Substitutions in a nanobody designed against a DUF5133 domain-containing protein from Actinomycetes

Target sequence: MTSVVLLPAKAVVSRQLDEYRAWERLLVADPADRVVRTHFENTAYTLCVLMGECTARAAAEAAERYLRPRTTRRPRPAPSRSRPAPDPRGR

Starting nanobody (VHH) sequence: QVQLVESGGGLVQAGGSLRLSCAASGSTSGIAIMGWYRQAPGKQRELVAAISSSGSIYYADSVKGRFTLSRDNAKNTVYLQMNSLKPEDTAVYYCNVQKKRSYWGQGTQVTVSS

Computed backbone of the complex, before any changes:
Amino acid sequence: MTSVVLLPAKAVVSRQLDEYRAWERLLVADPADRVVRTHFENTAYTLCVLMGECTARAAAEAAERYLRPRTTRRPRPAPSRSRPAPDPRGR
Amino acid sequence: QVQLVESGGGLVQAGGSLRLSCAASGSTSGIAIMGWYRQAPGKQRELVAAISSSGSIYYADSVKGRFTLSRDNAKNTVYLQMNSLKPEDTAVYYCNVQKKRSYWGQGTQVTVSS
């Protein structure tokens, strides 16, 4: 049997991170806008699921690391966590 | 750098229609959100309509059913079709593009008279 670890495409991660950051900026500019908040929270949830993180902040950081060019040859530690439920508040 | 060219504003009677256009040019790859904000005199700016790179479209409650946002990806242009206009829609309408930073148009005046 062959075990395959499926990593998300970098284009998908990049697009999702960019959208998350864009809604974040719009929400900061108008924190009372319920519809902006809803789109921010949905985008944050999707990013959490995509990156396997519990909070939007951790998911965004993981996405940034995932997208960095490989200019350093330091091996990445193997992931050991299960896929947790996303944080719906998108932090 | 992204440059935004807005057009389509003007004076219209209540019940009328206008179509706004915002064409983005320059470094247009990686645009995450394109849309429209408006600001009436003495009021805070508010999001009117936006479309994300994922295809989600968002409208303010005050314009749902009357305004339609569409995007022409080949031209990097968004259109705001504004129908059944009311005097309370009178504002300066600003195109907004979110990429790695926020880009704003210069604004186009929409005036709806009774």
């Amino acid at each position: 049997m062959t075990s395959v670890v499926l990593l998300p495409a970098k284009a998908v991660v990049s697009r999702q991170l960019d959208e998350y950051r864009a809604w974040e900026r719009l929400l900061v500019a108008d924190p009372a806008d319920r519809v902006v908040r809803t789109h921010f929270e949905n985008t944050a949830y999707t990013l959490c699921v995509l990156m396997g993180e519990c909070t939007a902040r951790a998911a965004a950081e993981a996405a940034e690391r995932y997208l960095r060019p490989r200019t350093t040859r330091r091996p990445r530690p193997a992931p050991s966590r299960s896929r947790p439920a996303p944080d719906p508040r998108g932090r | 750098q992204v440059q935004l060219v807005e057009s389509g504003g003007g004076l219209v009677q209540a019940g009328g229609s206008l179509r706004l256009s915002c064409a983005a040019s320059g470094s247009t790859s990686g645009i995450a959100i394109m849309g429209w904000y408006r600001q009436a005199p003495g009021k805070q700016r508010e999001l009117v309509a936006a479309i994300s790179s994922s295809g989600s479209i968002y409208y303010a409650d005050s314009v749902k059913g009357r305004f339609t946002l569409s995007r022409d990806n080949a031209k990097n242009t968004v259109y705001l079709q504004m129908n059944s206009l009311k005097p309370e829609d009178t504002a300066v309408y600003y195109c907004n593009v979110q990429k790695k930073r926020s880009y704003w148009g210069q604004g186009t005046q929409v005036t709806v008279s009774s």

The site is mostly helical, comprising target R15, D18, E19, A22, W23, R25, L26, V35, V36 and H39, with D33 in a loop. Numbering is sequential along each chain, not by an antibody scheme. Nothing was measured: all structures and effects on binding are model predictions. Each candidate is built on and compared with the best design so far, the reference, which is initially the starting nanobody.

The first candidate combines I33->P in CDR1, S52->D in CDR2 and N96->G in CDR3. Binder I33 packs on target A22 and W23, while S52 and N96 only graze target E19 and L26, respectively. The target is predicted to be engaged far worse than by the reference. No reliable pose emerges. Proline and glycine may both disturb the backbone, but the three effects cannot be separated.

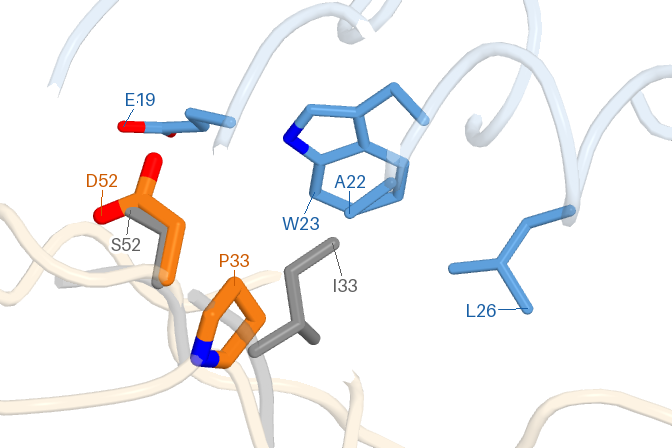
I33->P and S52->D laid onto the earlier pose, with old side chains gray, new ones orange, and target E19, A22, W23 and L26 blue. Here and below, any dashes link polar atoms that lie close in one sampled model; the text counts only contacts that most of the models share.

Binder Q98, in CDR3, packs on target A22 and L26 and hydrogen-bonds to R25. The Q98->N variant loses much of its predicted affinity. It cannot be placed with confidence. Asparagine keeps the amide but is one methylene shorter, so reach probably matters here.

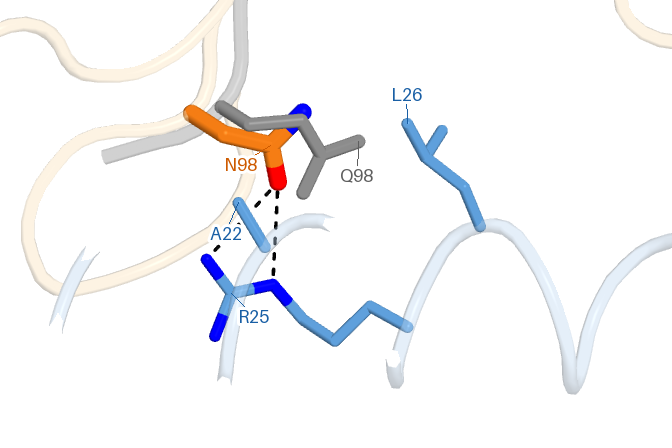
Q98->N with target A22, R25 and L26.

Next, S52->D alone changes the serine at the edge of target E19. What follows for predicted binding is enhancement, and this becomes the reference. Binder framework residue L47 gains packing on target W23 and V35 and a backbone hydrogen bond to D33, while binder Y58 loses its contacts with D33 and V35. The benefit may lie in this rearrangement, since the aspartate's like charge near E19 does not explain it.

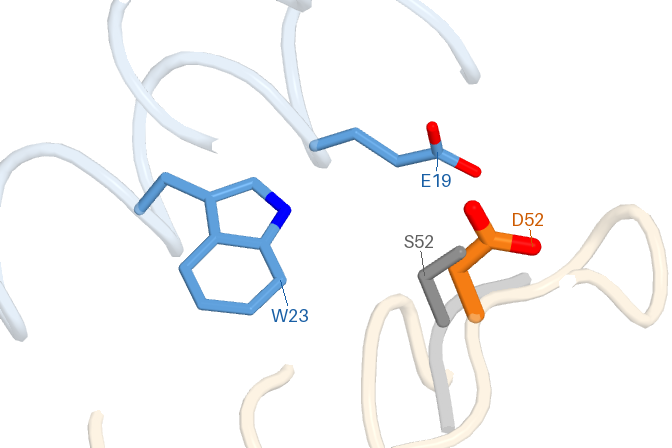
S52->D with target E19 and W23.

I57->T alters a CDR2 residue with no persistent target contact. It is predicted to leave a poorer binder than the reference. Threonine makes no lasting contact either, and binder S53 loses its packing on target R15, suggesting an indirect effect on the loop.

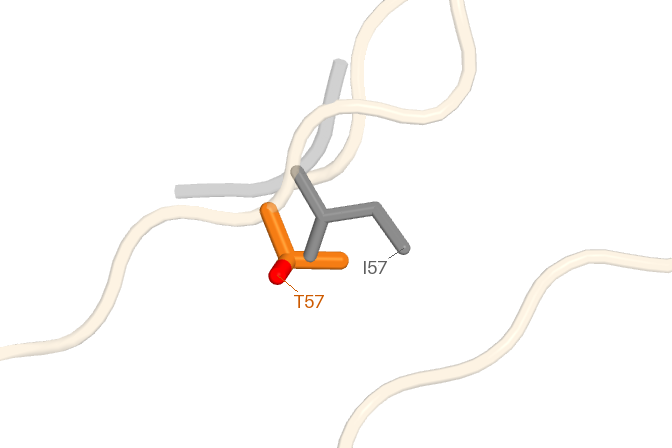
I57->T, with no target residue close enough to be drawn.

Y58->K and Y59->R in CDR2 are combined with R101->Q in CDR3. Binder Y58 packs on target W23 and H39, while Y59 brushes target V35 and R101 brushes R25. Predicted engagement is far worse than for the reference. The new residues touch the same partners, so the contacts offer no explanation, although lysine may be a poor substitute for a ring beside aromatic side chains.

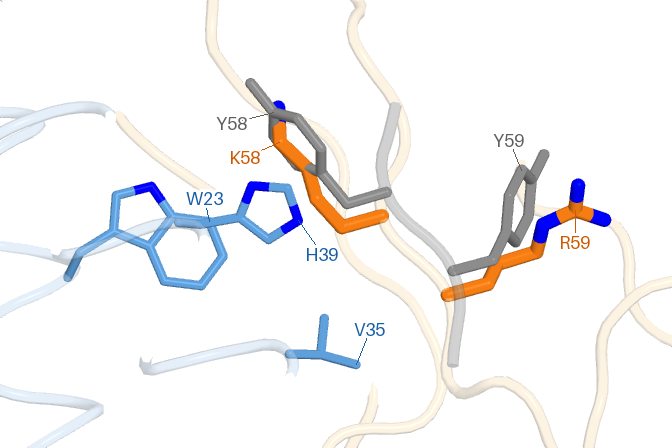
Y58->K and Y59->R with target W23, V35 and H39.

Another candidate carries G30->Y in CDR1 with D52->S and I57->T. Binder G30 grazes target D18, D52 lies near target E19, and I57 has no stable partner. This variant suffers a large loss of predicted affinity. Y30 packs on target R15 and D18, but binder L47 loses its bond to D33, and binder S53 its contacts with R15 and E19. Undoing the earlier gain at position 52 may contribute.

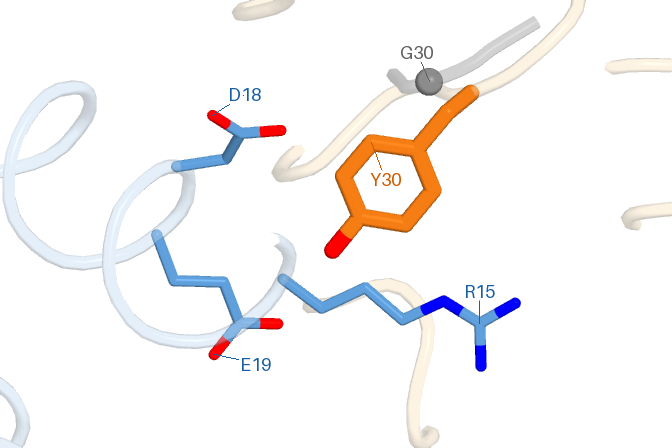
G30->Y with target R15, D18 and E19.

I33->L changes the shape of the side chain packed on target A22 and W23. The predicted result is enhanced binding, and the substitution joins S52->D in the reference. Leucine keeps both partners and, branching farther from the backbone, may fit them more comfortably. Binder S53 loses target R15 here too, so that contact appears dispensable.

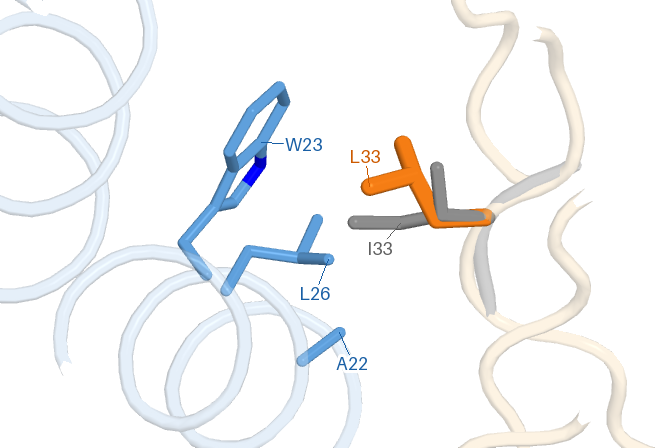
I33->L with target A22, W23 and L26, the old binder laid onto the new pose.

G30->Y alone replaces the glycine bordering target D18. Against the reference, it is predicted to give a much poorer binder. The tyrosine packs on target R15, and binder K100 gains packing on D18. Added contacts do not account for a loss; the loop may accommodate the ring badly in this pose.

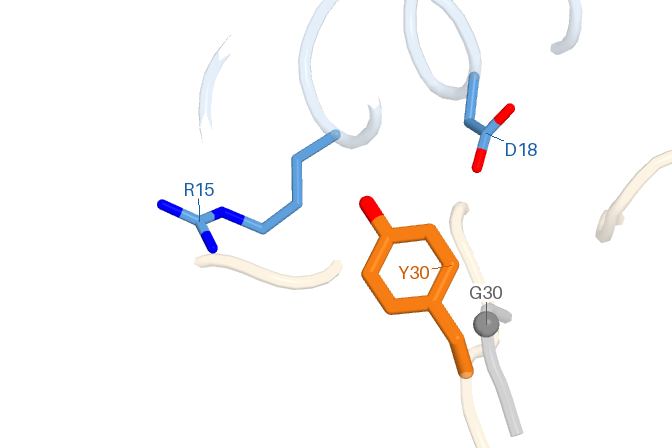
G30->Y with target R15 and D18.

D52->S and Y58->F are joined by S102->R in CDR3. Binder D52 neighbors target E19, Y58 rests on target W23 and H39, and S102 skims R25. Modelled engagement falls far below that of the reference. No dependable pose is found. Loss of the aspartate, loss of the tyrosine hydroxyl and a positive charge near target R25 are all possible causes.

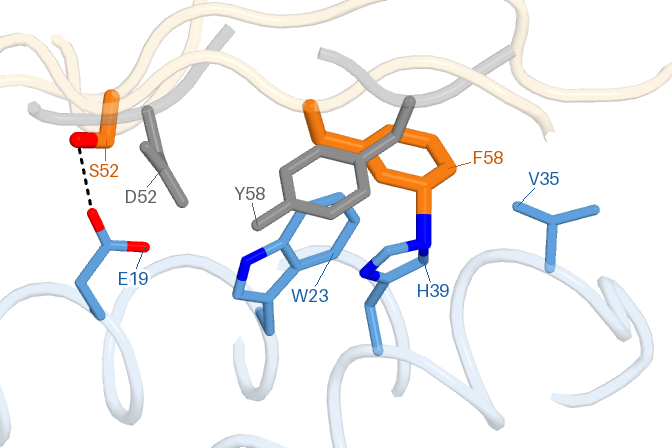
Y58->F and D52->S with target E19, W23, V35 and H39.

Y58->H, Y59->V and S102->W replace the ring on target W23 and H39 and two residues in marginal contact with target V35 and R25. The variant's predicted affinity drops sharply. Its placement is again uncertain, and no single substitution can be blamed.

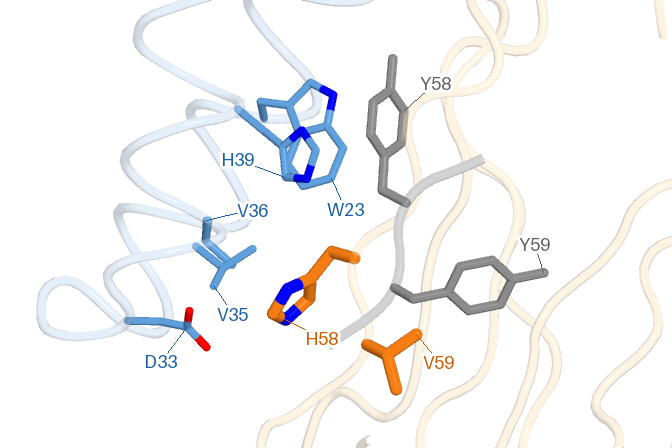
Y58->H and Y59->V with target W23, D33, V35, V36 and H39.

G30->Y, S53->G and I57->T are then made together. Binder G30 grazes target D18, S53 in CDR2 hydrogen-bonds to target E19, and I57 lacks a regular contact. Binding is predicted to be enhanced, and all three enter the reference. The pose shifts: Y30 packs on target R15 and E19 and hydrogen-bonds to E19, while the backbones of G53 and T57 bond to target E19 and H39, respectively. Binder D52 gains a hydrogen bond to target W23. Binder L33 and L47 take over target L26 from binder Y37, and L47 leaves target W23 and D33. Since G30->Y and I57->T were each unfavorable alone, glycine may permit a pose that suits them, although S53->G is not tested by itself.

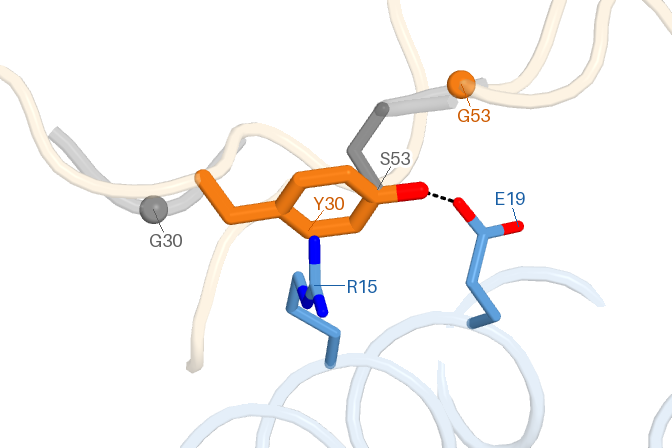
G30->Y and S53->G with target R15 and E19.

G53->R replaces the glycine whose backbone bonds to target E19. It is predicted to leave a far poorer binder. Despite its complementary charge, arginine hardly reaches E19, and binder Y30 and D52 also lose their hold on that residue. A side chain here probably obstructs close approach.

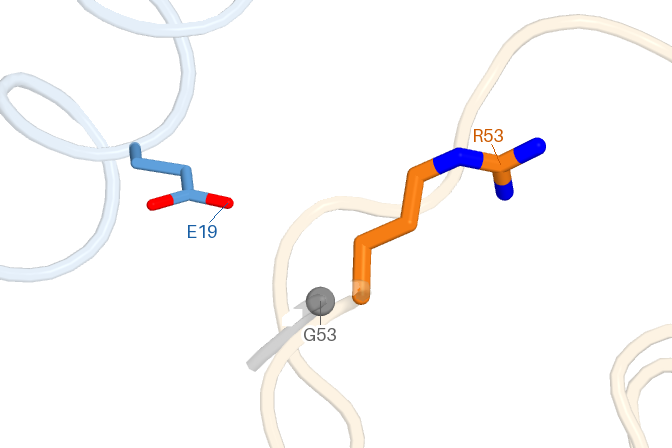
G53->R with target E19.

Y58->S removes a ring that now packs on target W23, D33, V35 and V36. The target is predicted to be engaged worse than by the reference. Serine retains only W23, apparently being too small to cover this largely hydrophobic patch.

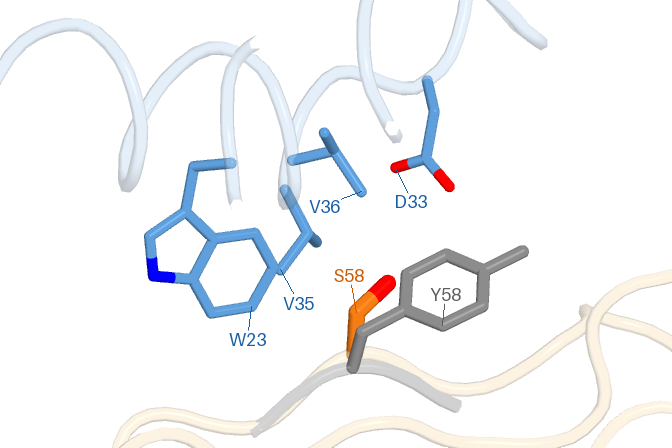
Y58->S with target W23, D33, V35 and V36.

The next candidate combines G53->D, S56->L in CDR2, and Q98->D. Binder G53 bonds to target E19, S56 packs on target H39, and Q98 packs on A22 and bonds to R25. Predicted affinity falls steeply. D98 forms a salt bridge with R25 and L56 still packs on H39, but D53 scarcely meets E19. Crowding or repulsion at position 53, or the shorter side chain at 98, may outweigh the new ion pair.

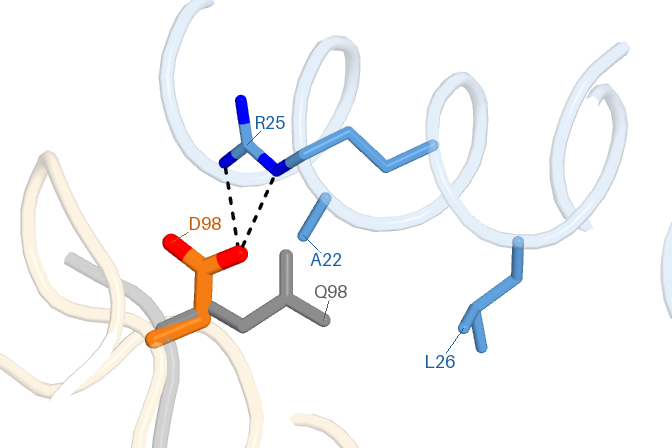
Q98->D with target A22, R25 and L26.

D52->S and G53->S are combined with K99->A in CDR3. Binder D52 packs on target E19 and W23 and bonds to W23, G53 bonds to E19, and K99 grazes D18. What follows is a large predicted impairment. The A99 backbone bonds to target R25, but the two serines keep only a glancing contact with E19 between them, and binder S56 leaves target H39. CDR2 appears to loosen, though the individual effects are unresolved.

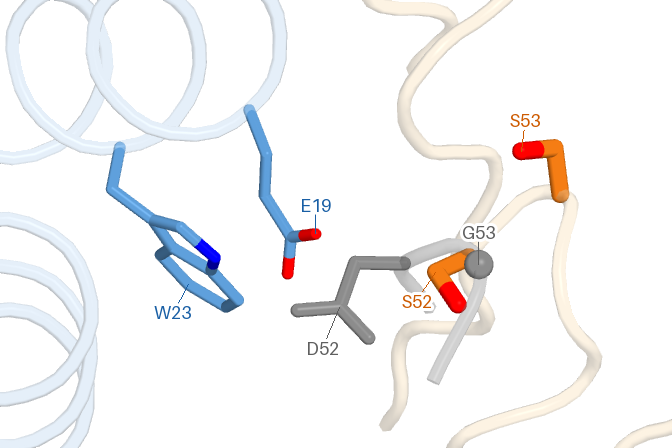
D52->S and G53->S with target E19 and W23.

D52->T alone replaces the aspartate lying against target E19 and W23. The variant is expected to bind much more poorly than the reference. Threonine packs on E19 but loses W23, and binder Y30 and G53 lose their bonds to E19. The carboxylate, plausibly accepting a hydrogen bond from the indole NH, seems to position its neighbors well enough to offset any repulsion.

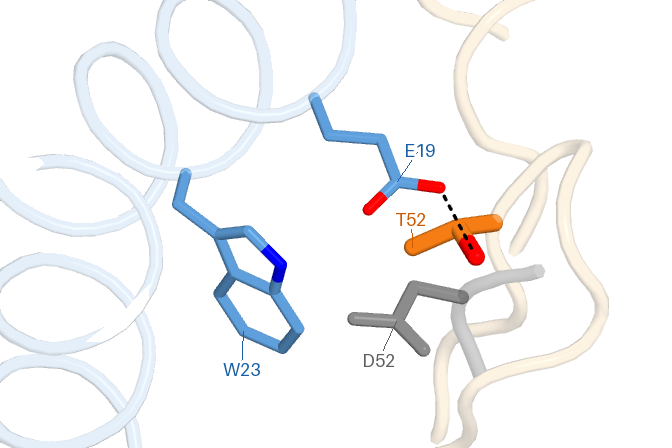
D52->T with target E19 and W23.

Y30->G removes the tyrosine that packs on target R15 and E19 and bonds to E19. Predicted engagement is far worse than for the reference. Glycine holds no contact, and the pose shifts: binder L47 returns to target W23 and D33, and binder D52 loses its bond to W23. The tyrosine, costly alongside binder S53 and I57, thus appears to anchor the pose adopted with G53 and T57.

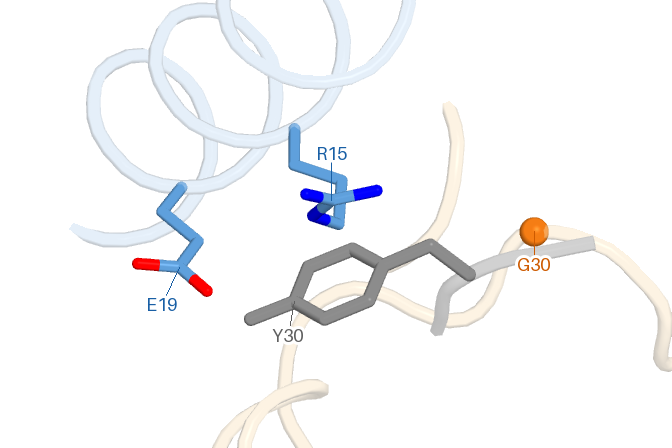
Y30->G with target R15 and E19.

S56->K lengthens and charges the residue packed on target H39. The variant shows a large loss of predicted affinity. Lysine finds no steady partner and the pose shifts, with binder Y30 losing its packing on target E19, and binder L33 and L47 losing target L26. Lysine may be too long or too polar for this position.

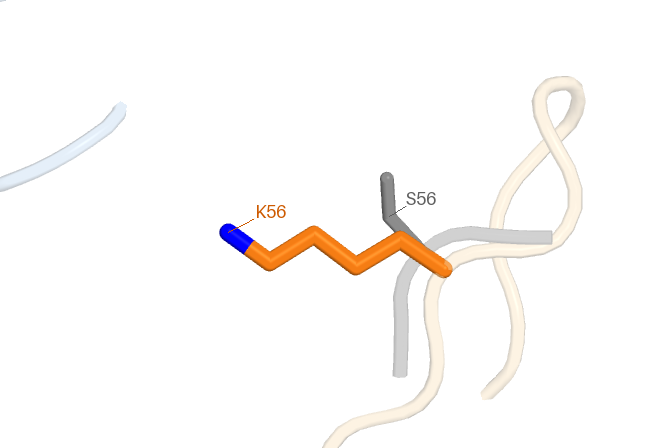
S56->K, with the old binder laid onto the new pose and no target residue close enough to be drawn.

The best design overall carries G30->Y, I33->L, S52->D, S53->G and I57->T. It has a confidently modelled interface and is predicted to bind far better than the starting nanobody.

Final sequence: QVQLVESGGGLVQAGGSLRLSCAASGSTSYIALMGWYRQAPGKQRELVAAIDGSGSTYYADSVKGRFTLSRDNAKNTVYLQMNSLKPEDTAVYYCNVQKKRSYWGQGTQVTVSS

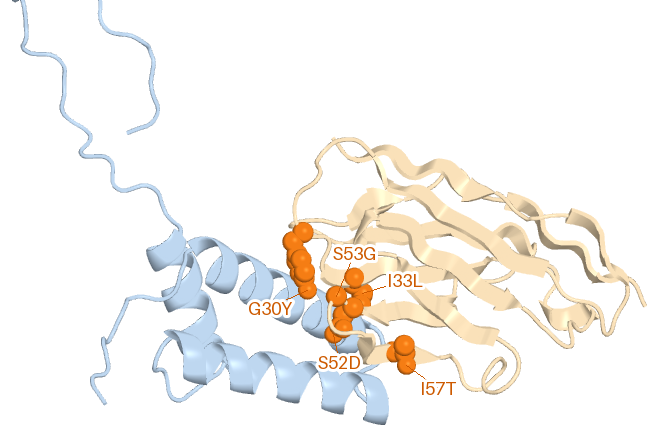
The final complex, with the target pale blue, the binder pale orange and side chains that differ from the start as orange spheres.

For this target, the predictions favor hydrogen bonds around E19 beside hydrophobic packing on A22, W23 and L26. On the binder, tyrosine at 30 and glycine at 53 hold target E19, while aspartate at 52 bonds to target W23. Serine at 56 and the backbone of threonine at 57 meet target H39. The choices at 30, 53 and 57 are favored as a set. Leucine at 33 and the unchanged L47 supply aliphatic packing, tyrosine at 58 covers target W23, V35 and V36, and glutamine at 98 reaches target R25.

The predictions disfavor shortening the side chains at 58 and 98, threonine at 52, bulk at 53 and lysine at 56. They also caution against choosing by charge alone: near target E19, the binder's aspartate at 52 is favored and an arginine at 53 is not.